The binder covers a mostly helical surface of a GntR family transcriptional regulator from Gammaproteobacteria, where nonpolar side chains lie beside several acidic ones.

Target sequence: MTLKTKLELARVKMIRYRILKVLDAGRPYPVGDGLLVEVLVDADLNVTQHEIRKALQYLADKGYLALSQPDSAAHWEARLLPQGVDYLENPSHDDPGITRPVEL

Starting binder, a nanobody: QVQLVESGGGLVQPGGSLRLSCAASRSISSFSSMGWYRQAPGKERESVASHYNGRFTLYADSVKGRFTISRDNAKNTVYLQMNSLKPEDTAVYYCTTRDLVTRERSWGQGTQVTVSS

Predicted complex (target, then binder):
Amino acid sequence: MTLKTKLELARVKMIRYRILKVLDAGRPYPVGDGLLVEVLVDADLNVTQHEIRKALQYLADKGYLALSQPDSAAHWEARLLPQGVDYLENPSHDDPGITRPVEL
Amino acid sequence: QVQLVESGGGLVQPGGSLRLSCAASRSISSFSSMGWYRQAPGKERESVASHYNGRFTLYADSVKGRFTISRDNAKNTVYLQMNSLKPEDTAVYYCTTRDLVTRERSWGQGTQVTVSS
Repeated sequence: MTLKTKLELARVKMIRYRILKVLDAGRPYPVGDGLLVEVLVDADLNVTQHEIRKALQYLADKGYLALSQPDSAAHWEARLLPQGVDYLENPSHDDPGITRPVEL
Repeated sequence: QVQLVESGGGLVQPGGSLRLSCAASRSISSFSSMGWYRQAPGKERESVASHYNGRFTLYADSVKGRFTISRDNAKNTVYLQMNSLKPEDTAVYYCTTRDLVTRERSWGQGTQVTVSS
């Protein structure tokens, strides 16, 4: 695995973490994928809607969030589930698909 | 275009406090988000605190619990209360907004905050 590929994988895993943090800040209400893009772009992650939707699908498949499309495929919404809350509240909980930021 | 005018920066000792102000030339209700970024010498600009259209506020992990964003809609002003300041908080602080309709981002000219013993 090249350094470039390792950095991109780390970026994808960080996007997943940041989505969970935003959904947690928005509880108990769902957050739309458009707002998720805006928030992460504002954090200089330079994400696209496609990347956000891929991350949403991954996290939904793992049971961290509920995903819905109230208006066909034009608009996605996500809501943090208890497993996602538990993950965020327990920093020792390891998930190989998600990268937590290192804090000192 | 919207004008954003920051004030309240300055020199302060570690552990001190400052309150930054950002006066906007339009109603705060016309923005989907308002916030503060900072840029230290030799570093990339980073988000410090952002408020999203009455939904929620996000803080950089490094400032959580120490910094508080707030607003006064009658004065079209956004504030950043900075407590327990550290030398690592030294930077130029920029006010920023995103237009609710056009989604254009606007920036202030920045205000210097220096934390030094």

All structures and binding outcomes here are predicted by computer rather than measured. Numbering runs sequentially along each chain, not by an antibody scheme. Every swap is made in the binder, on the baseline, meaning the best design so far.

## Design 1

Binder Tyr52, in CDR2, rests against target Val39 and Asp42 and hydrogen-bonds to the latter. What does Y52T do?

The prediction is about level, so the baseline stays. Thr52 keeps the packing without the hydrogen bond. Binder Arg98 and Arg105 lose their salt bridges to target Asp42, but new contacts may compensate, including a hydrogen bond from binder Ser32 to that aspartate.

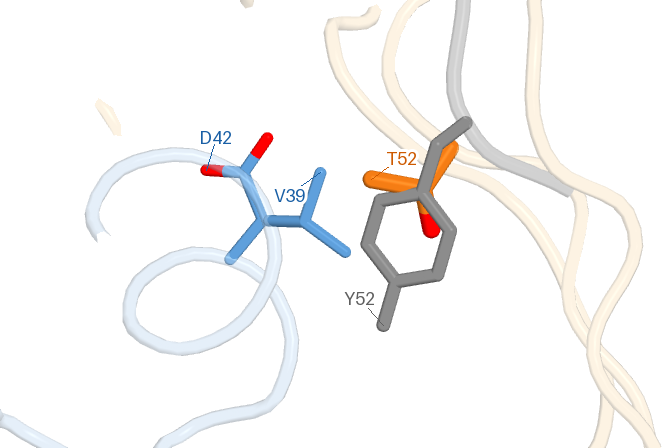
Y52T beside target Val39 and Asp42, with the old binder overlaid on the new pose (old side chain gray, new orange, target blue). Only one of the repeated predictions is pictured each time, with dashes for its possible hydrogen bonds; the discussion ignores those that don't recur across predictions.

## Design 2

Can Y52R replace the same tyrosine next to acidic target Asp42?

It comes out far behind in the prediction. No reliable binding pose emerges. Arginine could pair with aspartate, but its charge may sit poorly against nonpolar target Val39.

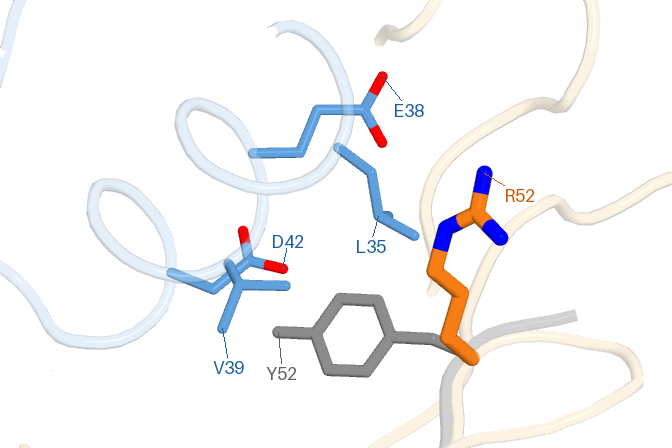
Y52R overlaid on the earlier pose, near target Leu35, Glu38, Val39 and Asp42.

## Design 3

Y52I+R103E changes that tyrosine and binder Arg103, a CDR3 residue salt-bridged to target Glu38. How does the pair fare?

The prediction puts it far behind, with no dependable pose. Glutamate probably repels the acidic surface, though either swap could be responsible.

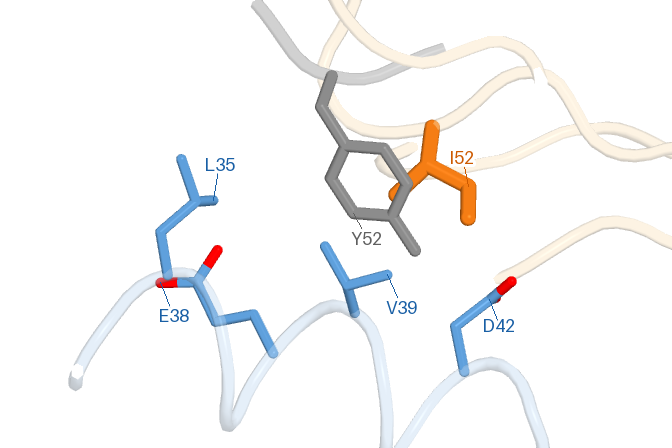
Y52I beside target Leu35, Glu38, Val39 and Asp42.

## Design 4

Binder Ser32, in CDR1, only grazes target Glu38. Does S32T matter?

The predicted result is roughly a tie, and the baseline stands. Thr32 makes the same faint contact, so its extra methyl group seems to add little.

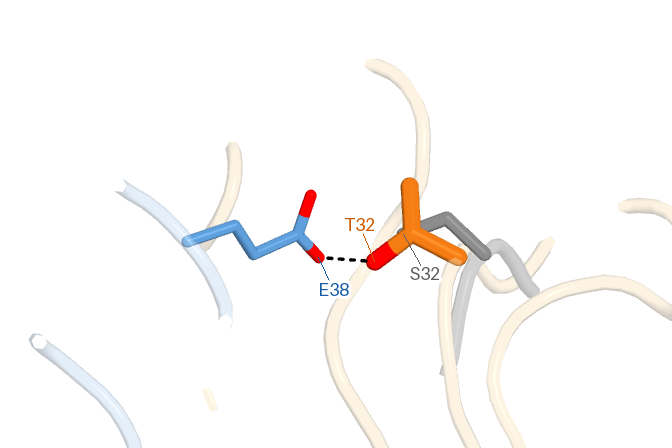
S32T beside target Glu38.

## Design 5

Binder Phe56, in CDR2, nestles among target Val22, Ala25, Gly26, Leu35 and Val39. What happens when F56Y adds a hydroxyl?

The design falls far behind in the prediction and cannot be placed reliably. This nonpolar patch probably makes the hydroxyl shed water without offering a hydrogen bond in return.

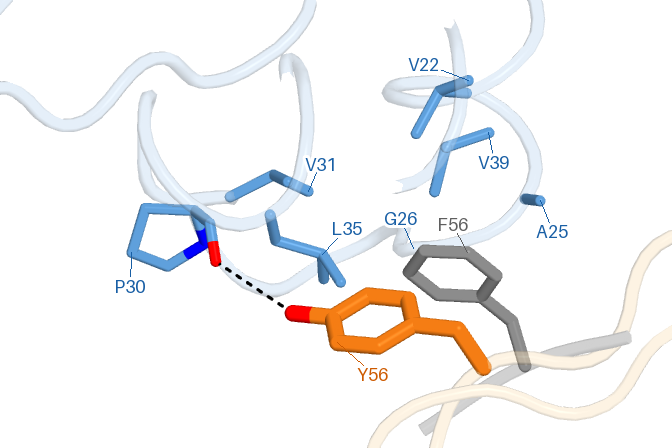
F56Y among target Val22, Ala25, Gly26, Leu35 and Val39.

## Design 6

What if Y52D replaces the tyrosine lying on target Val39 and Asp42?

It lands far behind in the prediction, with its binding pose uncertain. A likely cause is repulsion between the new carboxylate and target Asp42.

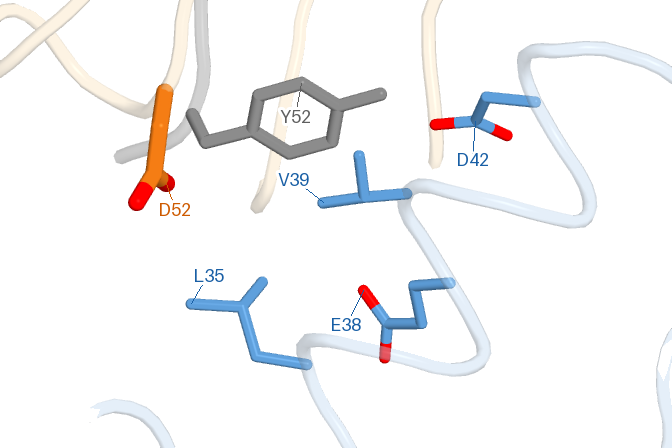
Y52D overlaid on the earlier pose, near target Glu38, Val39 and Asp42.

## Design 7

Binder framework residue Leu58 leans on target Val39. How does L58V compare?

It comes out behind in the prediction. Val58 only brushes target Ala25 and Val39, although binder Tyr52 gains contact with target Leu35. The shorter side chain probably cannot reach far enough to pack well.

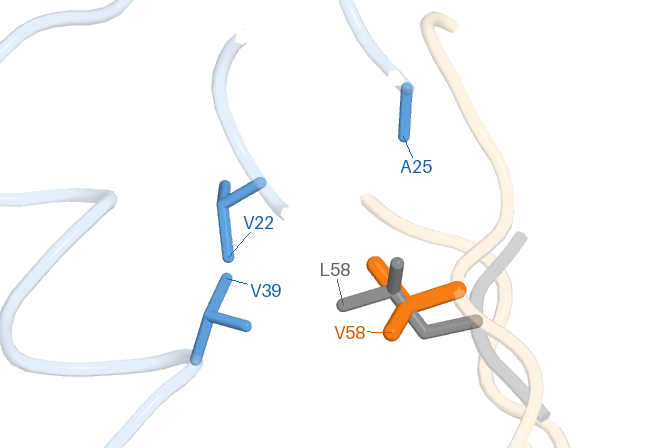
L58V near target Val22, Ala25 and Val39.

## Design 8

F56R+R103Q replaces the binder's ring on the nonpolar patch and its arginine paired with target Glu38. What follows?

This design trails the baseline in the prediction and has no trustworthy pose. Putting a charge on the patch and giving up a salt bridge could both contribute.

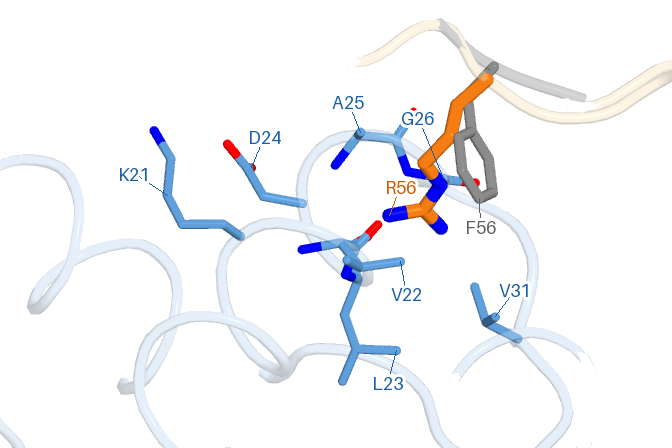
F56R overlaid on the earlier pose, near target Lys21, Val22, Ala25 and Gly26.

## Design 9

Binder Arg55, in CDR2, hydrogen-bonds to the backbone of target Pro30. Where does R55V finish?

It finishes behind in the prediction. Binder Val55 and Tyr52 both gain packing against target Leu35, which apparently does not repay the lost hydrogen bond in this baseline.

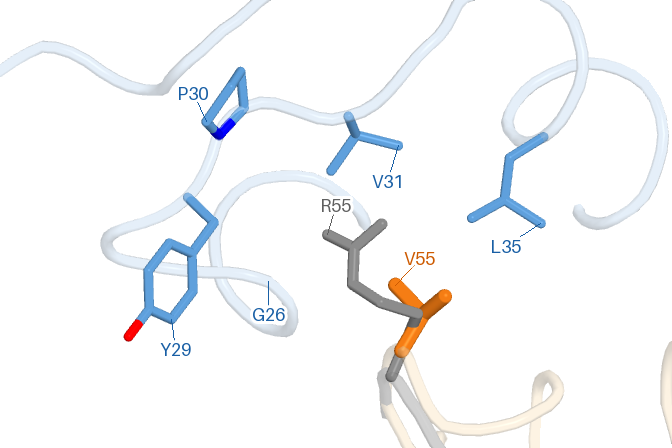
R55V near target Tyr29, Pro30, Val31 and Leu35.

## Design 10

R55H+F56H changes both the binder's link to target Pro30 and its ring on the nonpolar patch. Can histidines fill these roles?

The pair comes out far behind in the prediction, without a credible pose. Histidine's polar ring may suit the patch poorly, but the two effects cannot be separated.

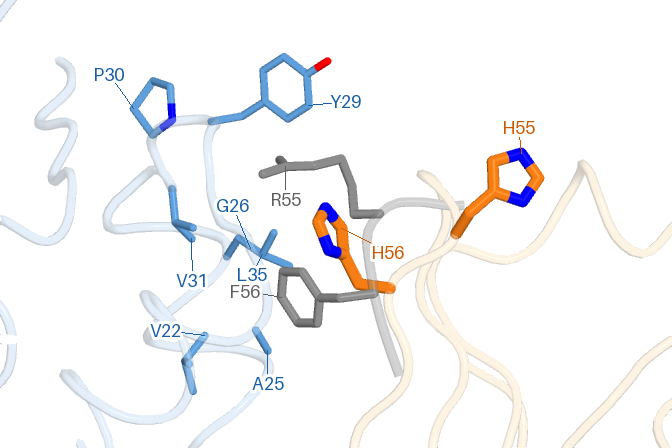
R55H+F56H overlaid on the earlier pose, near target Val22, Ala25, Pro30 and Leu35.

## Design 11

Binder Ser32 grazes target Glu38, while binder Asn53, in CDR2, makes no lasting contact. What does S32T+N53S bring?

It comes out ahead in the prediction and becomes the baseline. Binder Ser53 hydrogen-bonds to target Glu38, which Thr32 still only grazes. Binder Asp61 and Arg98 gain salt bridges to target Lys21 and Asp44, respectively. Target Asp42 gains a hydrogen bond from binder Ser33 and loses its backbone bond to binder Tyr37. Since S32T alone changes little, N53S probably drives the gain.

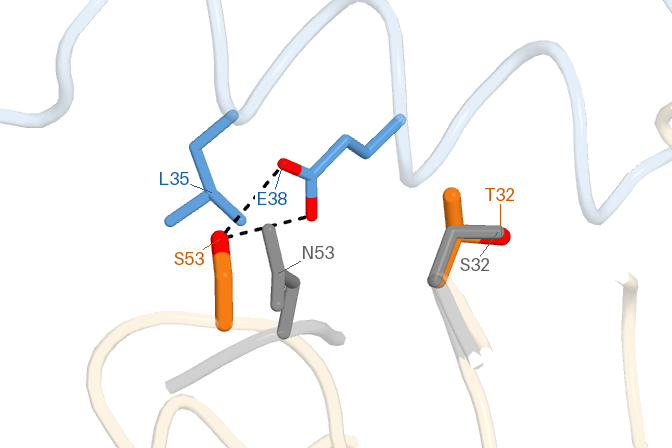
S32T+N53S near target Leu35 and Glu38, with the old binder overlaid on the new pose.

## Design 12

Binder Tyr52 hydrogen-bonds to target Asp42, and binder Arg98, in CDR3, now pairs with target Asp42 and Asp44. How does Y52W+R98N do?

The prediction leaves it far behind. Trp52 spreads onto target Leu35 and Glu38 but lacks the hydrogen bond. Asn98 offers a hydrogen bond to target Asp42 in place of the salt bridges, and binder Ser33 loses its bond there. These losses may outweigh new contacts elsewhere, including a salt bridge from binder Arg45 to target Asp44.

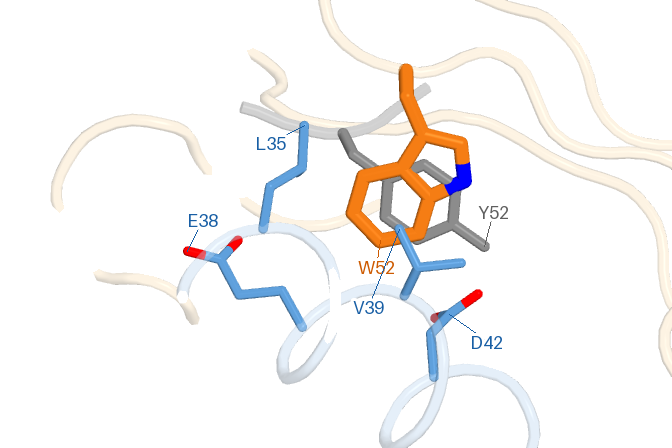
Y52W beside target Leu35, Glu38, Val39 and Asp42.

## Design 13

Binder Ser53 bonds to target Glu38, while binder Arg105, in CDR3, holds target Asp42 by a salt bridge and a backbone hydrogen bond. What comes of S53D+R105F?

The design drops far behind in the prediction, and no convincing pose is found. Both swaps make the binder more negative, which plausibly works against it on this acidic stretch.

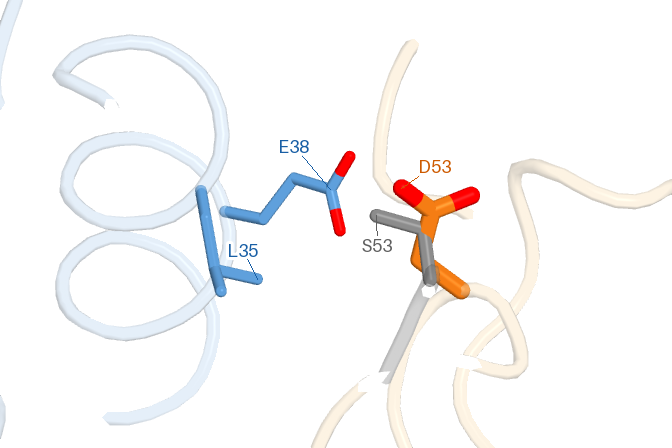
S53D overlaid on the earlier pose, near target Leu35 and Glu38.

## Design 14

Binder Tyr52 and Ser53 hydrogen-bond to target Asp42 and Glu38, respectively. What is the effect of Y52F+S53F?

It ends far behind in the prediction. Phe52 still lies against target Val39 and Asp42, while Phe53 finds no stable partner. Removing both hydroxyls, and their bonds, is a likely cause, though bulk at position 53 may also matter.

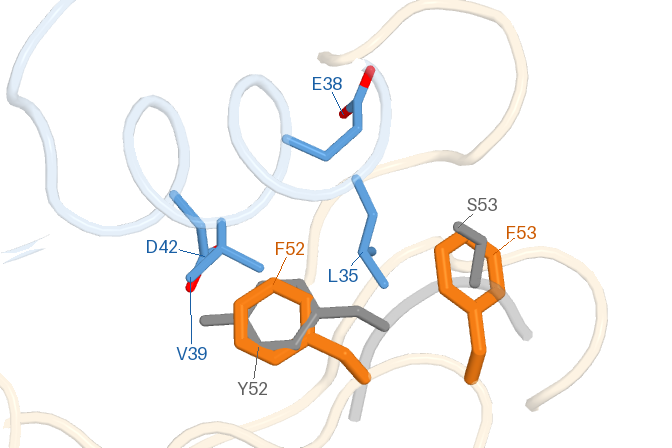
Y52F+S53F beside target Leu35, Glu38, Val39 and Asp42.

## Design 15

Binder Ser33, in CDR1, hydrogen-bonds to target Asp42. How does S33A fare?

It moves ahead in the prediction and is carried forward. Ala33 sits against target Asp42, which loses its salt bridge to binder Arg98, and binder Tyr52 gains contact with target Glu38. With other polar partners available, the aspartate may be better served here by a snug methyl group.

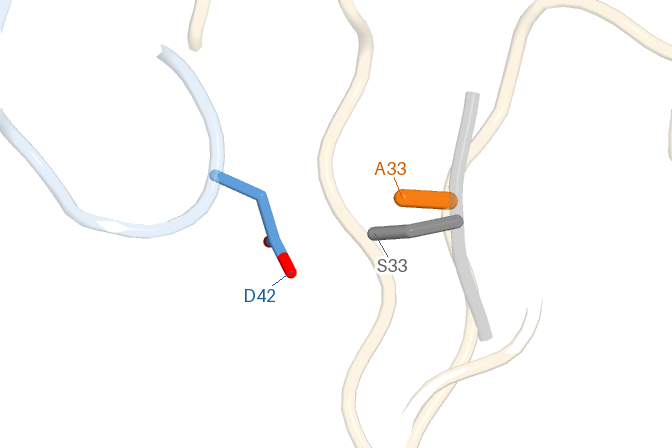
S33A beside target Asp42.

## Design 16

In this baseline, neither binder Met34, in CDR1, nor binder Arg55 touches the target consistently. Does M34L+R55D change anything?

The pair comes out ahead in the prediction and becomes the baseline. Neither new residue makes a lasting target contact, so the contacts do not explain the gain, and neither swap can be credited alone.

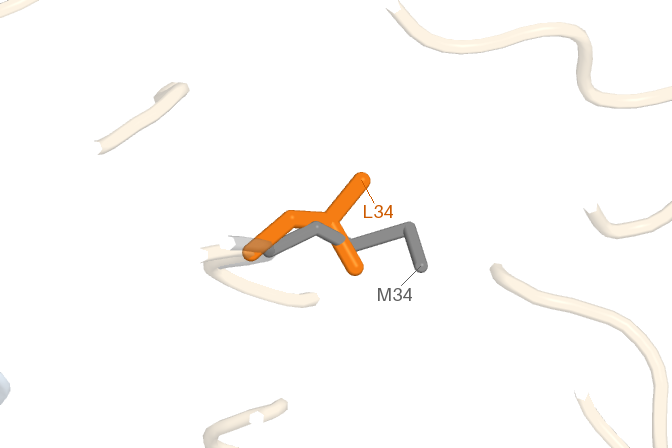
M34L, with no target residue close enough to draw.

## What the predictions favor

The best design carries S32T+S33A+M34L+N53S+R55D. It comes out far ahead of the start in the prediction, with a confidently modelled interface.

Final sequence: QVQLVESGGGLVQPGGSLRLSCAASRSISSFTALGWYRQAPGKERESVASHYSGDFTLYADSVKGRFTISRDNAKNTVYLQMNSLKPEDTAVYYCTTRDLVTRERSWGQGTQVTVSS

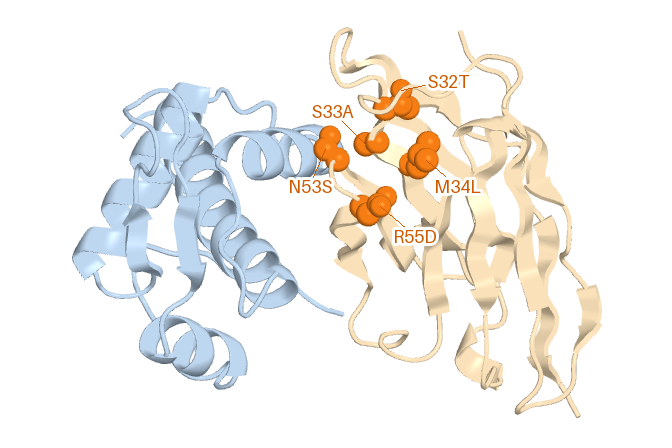
The final complex, with the target pale blue, the binder pale orange and side chains changed from the start as orange spheres.

On the target's nonpolar patch of Val22, Ala25, Gly26 and Leu35, the predictions favor the plain aromatic ring of binder Phe56. Nearby, leucine does better than valine at binder position 58.

On the acidic stretch, they favor hydrogen-bond donors and positive charges. Binder Ser53 bonds to target Glu38, while binder Tyr52 and Arg105 engage target Asp42, with the binder's small Ala33 tucked against it. Binder Arg98 pairs with target Asp44, and binder Arg103 bonds to target Asn46 and the Val47 backbone. Elsewhere, acidic binder Asp61 complements target Lys21.

In the binder, the predictions argue against charge at 52, where threonine is tolerated, and against polar groups at 56. Less certainly, because the swaps come in pairs, they also discourage acidic or bulky residues at 53 and replacing the arginines at 98, 103 and 105.